# Side-chain edits at a modelled antibody interface on a Bacillaceae glutaredoxin family protein

## The covered surface

The surface covered by the antibody joins three parts of the target, a glutaredoxin family protein from Bacillaceae: a helix rich in lysine and arginine, the end of a neighbouring strand, and the loop that follows it. An isoleucine near the C-terminus lies at the margin. The binder is an antibody Fv, with one heavy and one light variable domain. No binding was measured for this account; the structures and every effect described are computed.

Target sequence: MNKKKLVMYSKDQCHLCKKAKEAVQPLLEEFDLIFEEIDIYQDDELIERYSLMIPVVEYEGEMLLYGQVTKDSLRKRLLKQMPID

Starting binder, VH and VL: VH: QVQLQQPGAELVMPGASVKLSCKASGYTSTKAFMHWVKQRPGEGLEWIGEIHVGVGSTNDNQKFKGKATLTVDKSSSTAYMQLSSLTSEDSAVYYCAREEDLSSFLREEWYWGQGTSVTVSS VL: DIQMTQSPSSLSASLGGKVTITCKASQDISYYLAWYQHKPGKGPRLLIHYANNLEPGIPSRFSGSGSGRDYSFSISNLEPVDIATYYCLQFLGGYTFGAGTKLELK

Modelled complex:
Amino acid sequence: MNKKKLVMYSKDQCHLCKKAKEAVQPLLEEFDLIFEEIDIYQDDELIERYSLMIPVVEYEGEMLLYGQVTKDSLRKRLLKQMPID
Amino acid sequence: QVQLQQPGAELVMPGASVKLSCKASGYTSTKAFMHWVKQRPGEGLEWIGEIHVGVGSTNDNQKFKGKATLTVDKSSSTAYMQLSSLTSEDSAVYYCAREEDLSSFLREEWYWGQGTSVTVSS
Amino acid sequence: DIQMTQSPSSLSASLGGKVTITCKASQDISYYLAWYQHKPGKGPRLLIHYANNLEPGIPSRFSGSGSGRDYSFSISNLEPVDIATYYCLQFLGGYTFGAGTKLELK
């Protein structure tokens, strides 16, 4: 079984991105997630889509939050998206 | 569509505890959150906390730590809030409000109960 | 904890007029703010989500705006049905209601 992925679109020298990354860390263990950070400045399409929104956090292709990301707000969005056994 | 049933009124003694119920009926999701909100007579709304109805995870307002305890009974689709060590400051209307699954980005849609009027009397 | 300062605490306005209510957060809440209408004997009703998105079924005379810490809510062309208490609610971290604004007609 492959772990599900949490994706963050970001850039270097981004205060909100740093705070979002800190918020993500404890949730990776709690929800058994793989984390992927994507620098939007690698690709002009990513810049066009996300530059006014970063950081953007997605789960399974669905945007959970953008801009200000806190542990509690992100945790709540994950709980609303993830399957419950 | 979900419907929430709360008792209309509770009369309780100072120093006692009371457990308020909020029963959900109709279409109900295990991914929903139940919120609890306090309103004292003539005053505004005050958020107490929320509980995930599927797993029981809570997020509580610091002001209400030690006062309010949120639980859920998934088999009966009922959320509970226990208020402890009651004083006259706890006399208020207490609402439950159900927040359904995320259906669109950052939309927080709540369906409110009618409220339970709690009166703490001597 | 994020504090919300809502102004004014009460308003008196004429039918057909316009009112504006403000909420200021203790920190940048990045549009994580909703506006509610509360009438006696009823549960609160969501009017505006994410600072400026009008809920389905809410008349276009209701509007919201703002960013950062500072948010505004307006009702134009006031009607008697608009008599209520109005609240902002931040939902960036936990939930915090503003103290409310009671709207009355002159």

Binder residues carry the prefix H: or L: and are numbered sequentially along each chain; target residues carry no prefix. In the starting model, H:Phe33 (CDR-H1) lay over Lys76, Leu79 and Lys80 of the helix. H:Glu50 (CDR-H2) formed a salt bridge with Lys76, and H:Glu99 (CDR-H3) formed salt bridges with Lys76 and Lys80. H:Phe105 (CDR-H3) covered Leu64, Leu65 and Tyr66 on the strand, while L:Ser30 and L:Leu92 rested on Gln68 in the loop. Each candidate below was compared with the parent sequence, meaning the best design up to that point.

## The light-chain loops and the middle of CDR-H2

The first candidate carried serine in place of H:Glu100 (CDR-H3), tryptophan in place of L:Tyr32 (CDR-L1) and arginine in place of L:Tyr95 (CDR-L3). Binding was predicted to stay about the same, and the parent sequence was kept. L:Trp32 settled against Leu65 and Arg77, which L:Tyr32 had not done. H:Ser100 lost a backbone hydrogen bond to Lys80, and L:Arg95 replaced a hydrogen bond to Lys76 with a nearby like charge. These gains and losses may have offset one another.

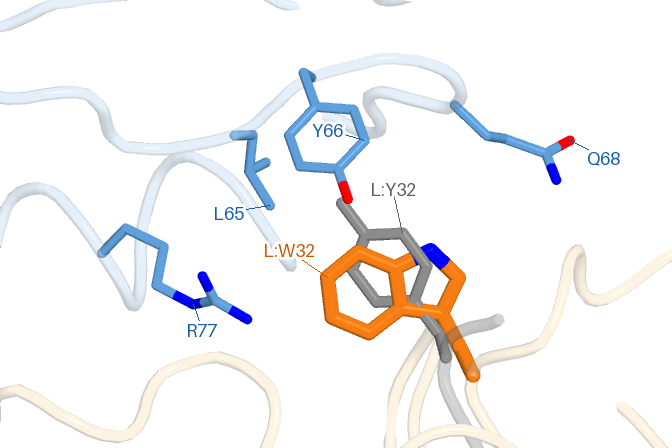
Tryptophan (orange) in place of L:Tyr32 (gray), with target residues Leu65, Tyr66, Gln68 and Arg77 in blue. These views use one predicted model apiece and draw its polar contacts as dashes; the text follows the consensus of the predictions, so the two can differ.

The next candidate had a single edit, tyrosine in place of H:Ser57 in CDR-H2. It was predicted to strengthen binding and became the parent sequence. H:Ser57 had made a hydrogen bond to Arg75; H:Tyr57 instead lay against Arg75 and Leu79. The likely reason is that a broad aromatic ring covers more of this helix face than a small hydroxyl side chain can.

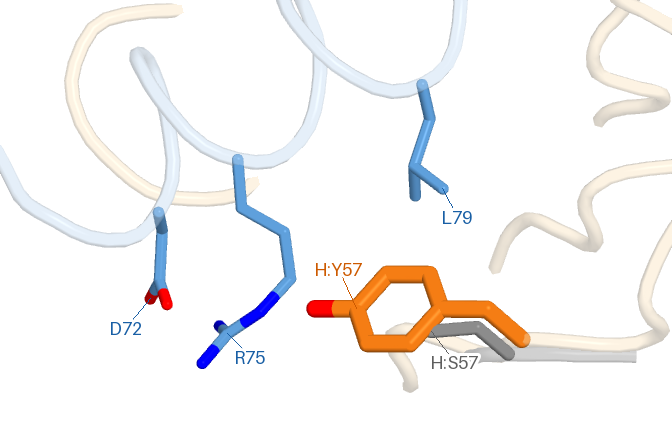
Tyrosine in place of H:Ser57, with target residues Asp72, Arg75 and Leu79.

## The strand and the helix face

Four edits came together next: tyrosine in place of H:His52 (CDR-H2), threonine in place of H:Ser104 and alanine in place of H:Phe105 (both CDR-H3), and glycine in place of L:Tyr32. The candidate was predicted to weaken binding, so the parent sequence stood. H:Tyr52 reached Lys80 as well as Leu79, and H:Thr104 met Leu64. However, H:Phe105 had covered Met63, Leu64, Leu65 and Tyr66, and H:Ala105 kept none of that packing, making only a backbone hydrogen bond to Arg77. L:Gly32 lost the contacts with Gln68. The whole pose also shifted, so the shares cannot be separated; loss of aromatic cover on the strand is a plausible part.

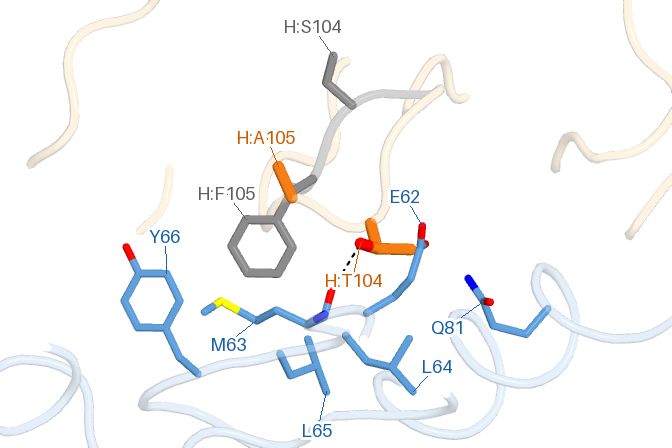
Alanine in place of H:Phe105 and threonine in place of H:Ser104, with target residues Glu62, Met63, Leu64, Leu65, Tyr66 and Gln81.

Another candidate combined leucine in place of H:Glu50, phenylalanine in place of H:Tyr57, alanine in place of H:Ser104 and methionine in place of H:Leu106 (CDR-H3). Weaker binding was predicted, and the parent sequence was retained. H:Leu50 only grazed Lys76, where H:Glu50 had held a salt bridge. H:Phe57 kept Leu79 but lost Arg75, while H:Met106 gained Leu65. A neutral side chain facing Lys76 probably contributed, although H:Glu108 formed a new salt bridge with that lysine.

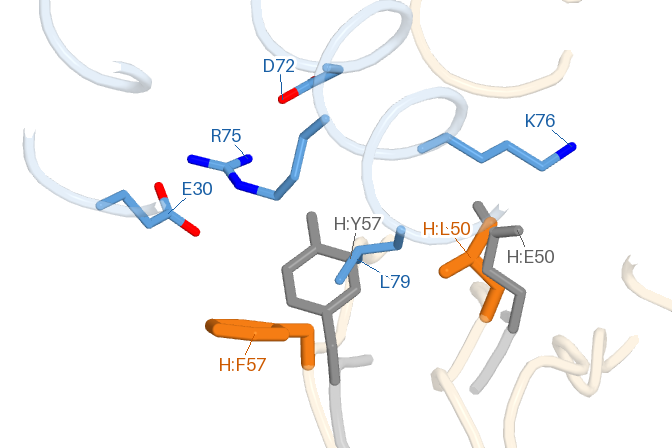
Phenylalanine in place of H:Tyr57 and leucine in place of H:Glu50, with target residues Glu30, Asp72, Arg75, Lys76 and Leu79.

The following candidate placed tyrosine in place of H:Phe33, threonine in place of H:His52, aspartate in place of H:Tyr57 and glutamine in place of H:Glu100. It was predicted to weaken binding severely and was not carried forward. In the parent sequence, the first three positions all rested on the helix, and H:His52 also bonded to the backbone of Leu79. The model gave no reliable placement for the edited binder, so its contacts cannot say which edit was responsible.

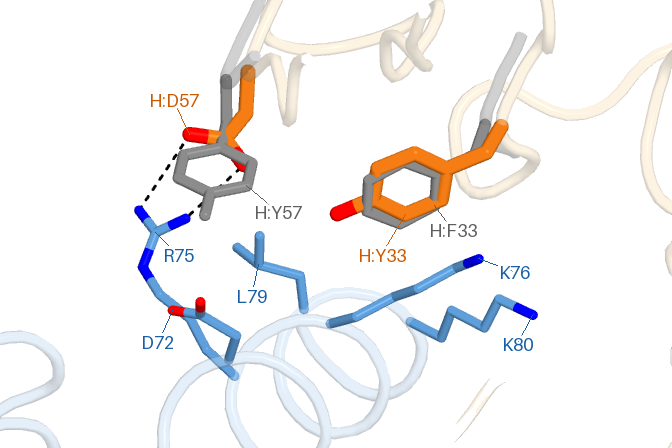
Tyrosine in place of H:Phe33 and aspartate in place of H:Tyr57, with target residues Asp72, Arg75, Lys76, Leu79 and Lys80.

A further candidate held valine in place of H:Lys31 (CDR-H1), lysine in place of H:Tyr57, threonine in place of H:Glu100 and tyrosine in place of L:Ser30 (CDR-L1). Again the prediction was weaker binding, and the parent sequence remained. H:Lys57 formed a salt bridge with Glu30 and still touched Leu79, but left Arg75, a residue whose positive charge it shares. H:Val31 lost contact with Lys80 and a hydrogen bond to the backbone of Gln81. L:Tyr30 kept its contacts with Gln68. The like charge near Arg75 may have counted against this set.

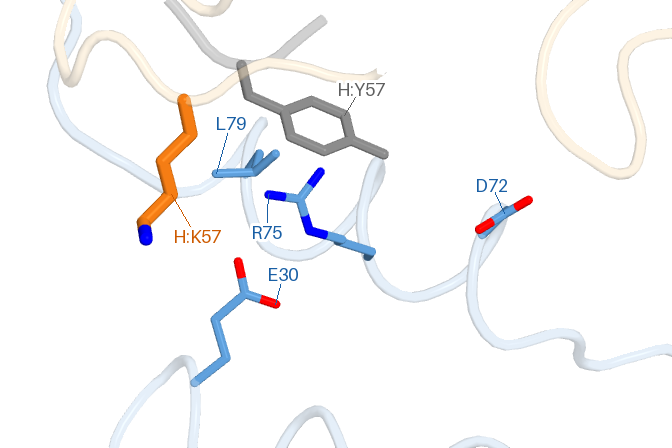
Lysine in place of H:Tyr57, with target residues Glu30, Asp72, Arg75 and Leu79.

## CDR-H3 and the neighbouring heavy-chain loops

Phenylalanine in place of H:Ser104 was tried alone. Predicted binding was essentially unchanged, and the parent sequence was kept. H:Ser104 had only brushed Arg77, and H:Phe104 found no lasting contact with the target. That fits a small effect: the added ring had nothing to cover.

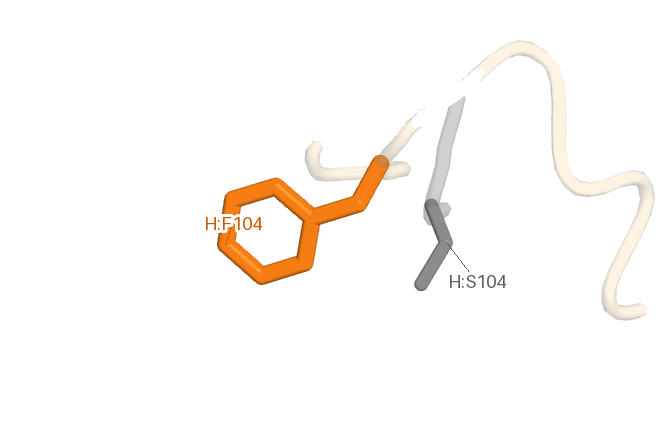
Phenylalanine in place of H:Ser104, with no target residue close enough to be drawn.

One candidate brought together arginine in place of H:Thr30 (CDR-H1), isoleucine in place of H:Glu50, tyrosine in place of H:Phe105 and tryptophan in place of L:Tyr50 (CDR-L2). It was predicted to weaken binding, leaving the parent sequence in place. H:Ile50 still touched Lys76 but could not form the salt bridge. H:Tyr105 moved from the strand's Met63–Tyr66 stretch to Glu62 and Gln81. H:Arg30 found no stable partner, and L:Trp50 made only slight contact. The missing negative charge opposite Lys76 is a reasonable partial explanation.

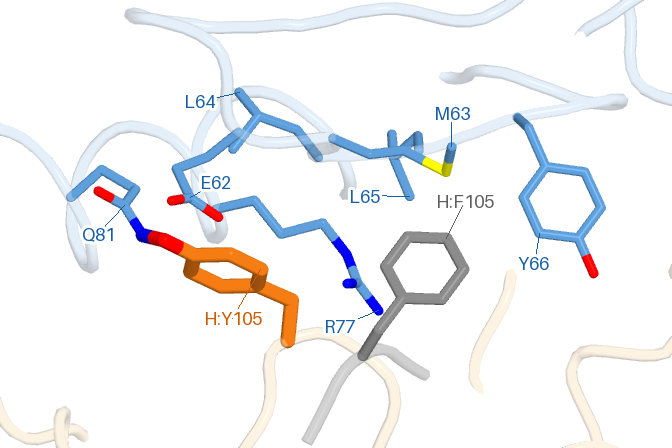
Tyrosine in place of H:Phe105, with target residues Glu62, Met63, Leu64, Leu65, Tyr66, Arg77 and Gln81.

Tyrosine in place of H:Phe33 was then tested by itself. No clear change in binding was predicted, and the edit was not adopted. H:Tyr33 kept Lys76 and Lys80 but lost Leu79. The aromatic ring, common to both residues, probably preserved most of what this position offers.

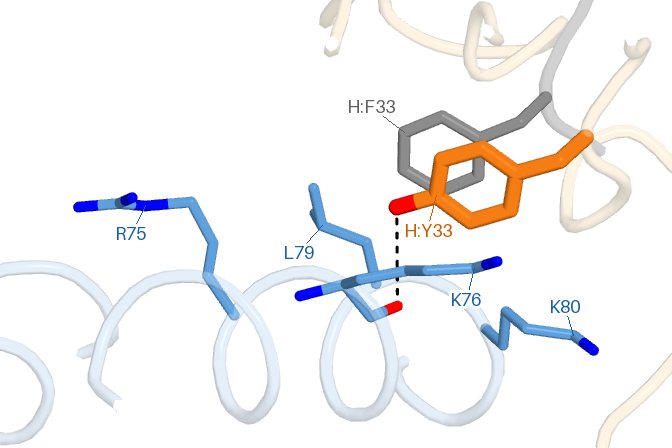
Tyrosine in place of H:Phe33, with target residues Arg75, Lys76, Leu79 and Lys80.

Leucine in place of H:Tyr57 was also a lone edit. It was predicted to weaken binding, and the parent sequence stayed. H:Leu57 held on to Leu79 but lost Arg75, while H:Lys31 and H:Val55 nearby changed or lost contacts. Leucine is greasy but has no aromatic ring, which may be why it served Arg75 poorly.

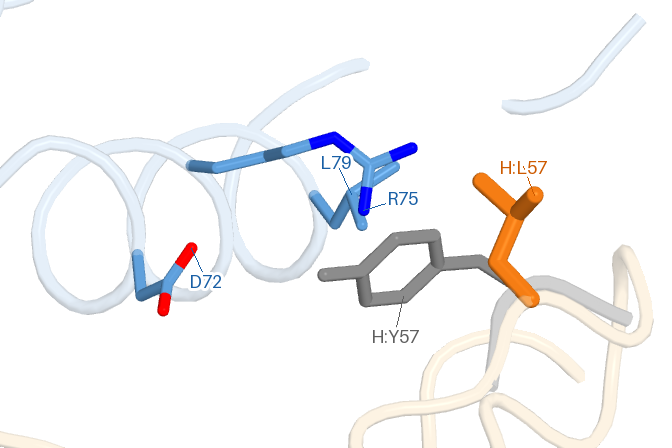
Leucine in place of H:Tyr57, with target residues Asp72, Arg75 and Leu79.

The next set was isoleucine in place of H:Thr30, threonine in place of H:Val55 (CDR-H2), tyrosine in place of H:Phe105 and aspartate in place of L:Ser30. Predicted binding held level, and the parent sequence was unchanged. H:Tyr105 kept Leu64, Leu65 and Tyr66 and added Arg77, though it lost Met63. H:Ile30 rested on Ile84, while H:Thr55 only skimmed it. L:Asp30 lost the hydrogen bond to Gln68 but not the packing. Modest gains and losses may have cancelled.

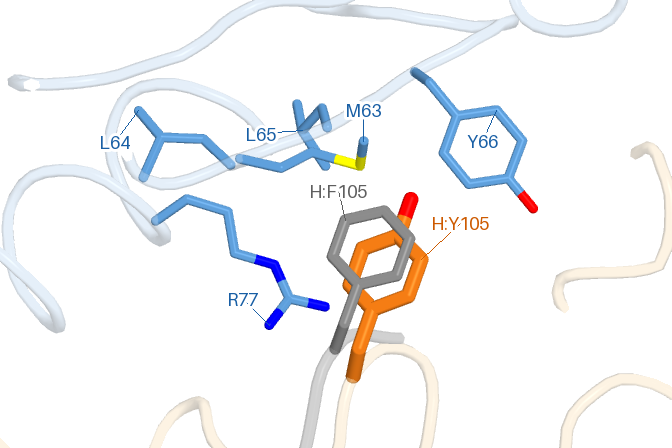
Tyrosine in place of H:Phe105, with target residues Met63, Leu64, Leu65, Tyr66 and Arg77.

## The light chain over Tyr66 and Gln68

Three light-chain edits were combined: aspartate in place of L:Ser30, phenylalanine in place of L:Tyr32 and histidine in place of L:Tyr50. This candidate was predicted to strengthen binding by a large margin and became the parent sequence. L:Asp30 turned from Gln68 to Tyr66, with a backbone hydrogen bond. L:Phe32 gave up Gln68 for Leu65 and Tyr66, and L:His50 formed a hydrogen bond to Tyr66. L:Gln27 and the backbone of L:Asp28 took over bonding to Gln68. The fuller mix of packing and polar contacts around Tyr66 probably helped, but the three edits were not separated.

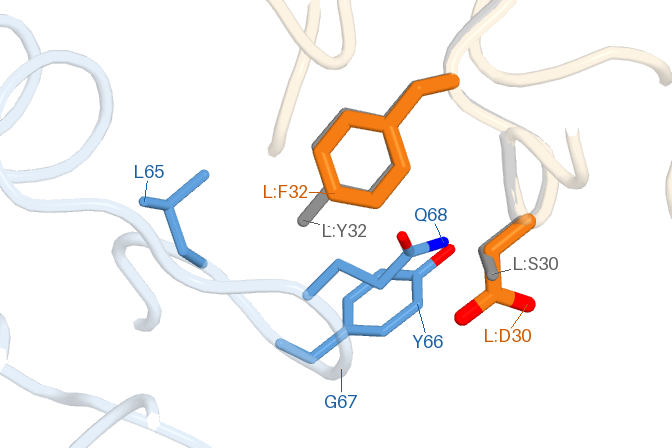
Phenylalanine in place of L:Tyr32 and aspartate in place of L:Ser30, with the old binder laid onto the new pose and target residues Leu65, Tyr66, Gly67 and Gln68.

Phenylalanine in place of H:Ser104 was examined once more, now in this new parent sequence. Binding was predicted to weaken severely, and the edit was dropped. H:Phe104 again met nothing on the target. This time, hydrogen bonds from L:Gln27 to Gln68 and from the backbone of L:Asp30 to Tyr66 disappeared. Neither bond existed in the earlier parent sequence, which may explain why the same edit had mattered so little there.

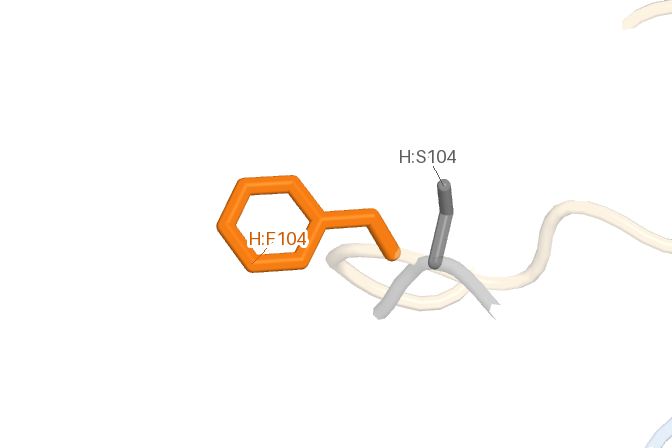
Phenylalanine in place of H:Ser104 in the later parent sequence, with no target residue close enough to be drawn.

## Heavy-chain loops over the helix

Another candidate joined phenylalanine in place of H:Lys31, threonine in place of H:Val55, tryptophan in place of H:Tyr57 and alanine in place of L:Gly93 (CDR-L3). It was predicted to strengthen binding and became the parent sequence. H:Trp57 spread over Asp72, Arg75, Lys76 and Leu79, two residues more than H:Tyr57. The other three edited residues made slight contact or none, and a hydrogen bond from H:His52 to the backbone of Leu79 was lost. The larger aromatic surface is a likely contributor, though not one isolated here.

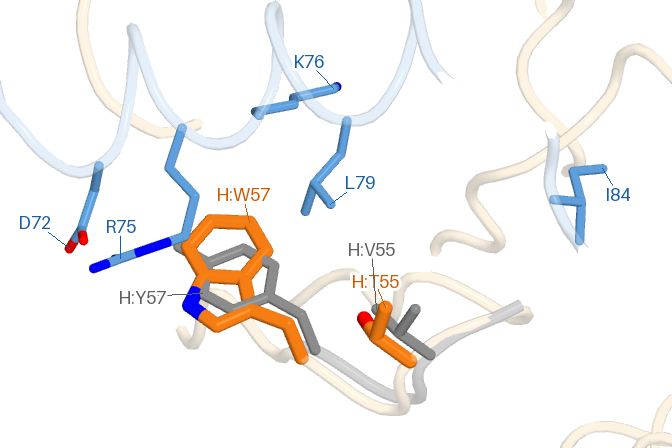
Tryptophan in place of H:Tyr57 and threonine in place of H:Val55, with target residues Asp72, Arg75, Lys76, Leu79 and Ile84.

Tyrosine then stood in place of H:Thr55, H:Glu99 and H:Glu100, with glutamate in place of L:Tyr95. The candidate was predicted to weaken binding severely, and the parent sequence was kept. H:Glu99 had bridged Lys76 and Lys80, and L:Tyr95 had bonded to Lys76. No trustworthy pose emerged after the edits. Loss of the acidic H:Glu99 beside two lysines may have contributed.

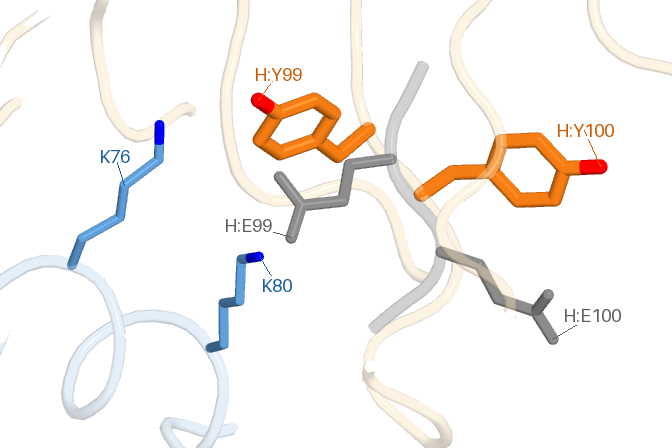
Tyrosine in place of H:Glu99 and H:Glu100, with target residues Lys76 and Lys80.

Arginine in place of H:Thr30, tyrosine in place of H:Gly54 (CDR-H2), leucine in place of H:Thr55 and isoleucine in place of L:Leu92 formed another set. It too was predicted to weaken binding severely and was set aside. H:Tyr54 gained Ile84, L:Ile92 still rested on Gln68, and H:Trp57 lost only Asp72. These contacts do not account for so large a drop.

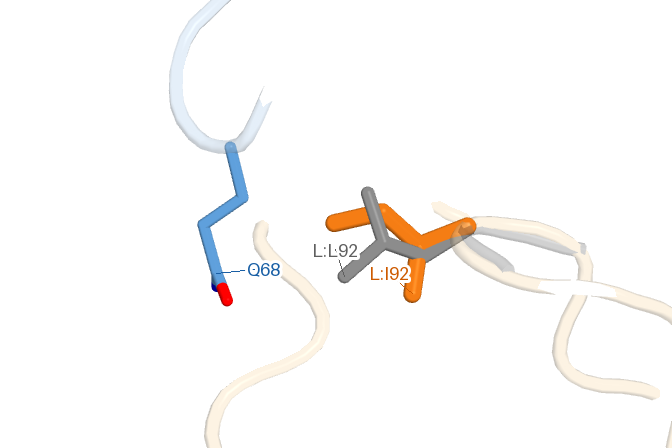
Isoleucine in place of L:Leu92, with target residue Gln68.

## The selected sequence

The best design overall was the candidate that introduced H:Trp57 together with H:Phe31, H:Thr55 and L:Ala93, on top of the three light-chain edits. Its binding was predicted to be far stronger than that of the starting design.

Selected binder, VH and VL: VH: QVQLQQPGAELVMPGASVKLSCKASGYTSTFAFMHWVKQRPGEGLEWIGEIHVGTGWTNDNQKFKGKATLTVDKSSSTAYMQLSSLTSEDSAVYYCAREEDLSSFLREEWYWGQGTSVTVSS VL: DIQMTQSPSSLSASLGGKVTITCKASQDIDYFLAWYQHKPGKGPRLLIHHANNLEPGIPSRFSGSGSGRDYSFSISNLEPVDIATYYCLQFLAGYTFGAGTKLELK

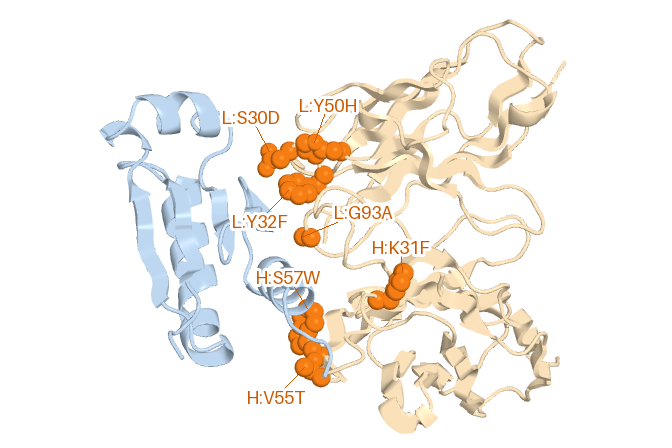
The whole final complex, with the target in pale blue, the binder in pale orange and the side chains that differ from the start as orange spheres.

## What this target wants from a binder

The predictions favor a large aromatic side chain at H:57, over Arg75 and Leu79. Tyrosine improved on serine and leucine fell short of tyrosine, each as a lone edit; tryptophan's further gain came in company. Phenylalanine, lysine and aspartate appeared there only in weaker combinations.

They also favor acidic residues at H:50 and H:99, facing Lys76 and Lys80. Neutral replacements always came with weaker predicted binding, though never alone. At H:33 an aromatic residue suits the helix, with phenylalanine and tyrosine nearly equal. At H:105 phenylalanine covers the strand well; tyrosine gave mixed results in combinations, and alanine came with a loss.

On the light chain, aspartate at L:30, phenylalanine at L:32 and histidine at L:50 are favored as a set around Tyr66. Their separate shares remain unknown.

H:104 is best kept small, since phenylalanine gained nothing in one parent sequence and cost much in another. Added bulk at H:54 and H:55 calls for caution, as it appeared only in combinations predicted to be far weaker.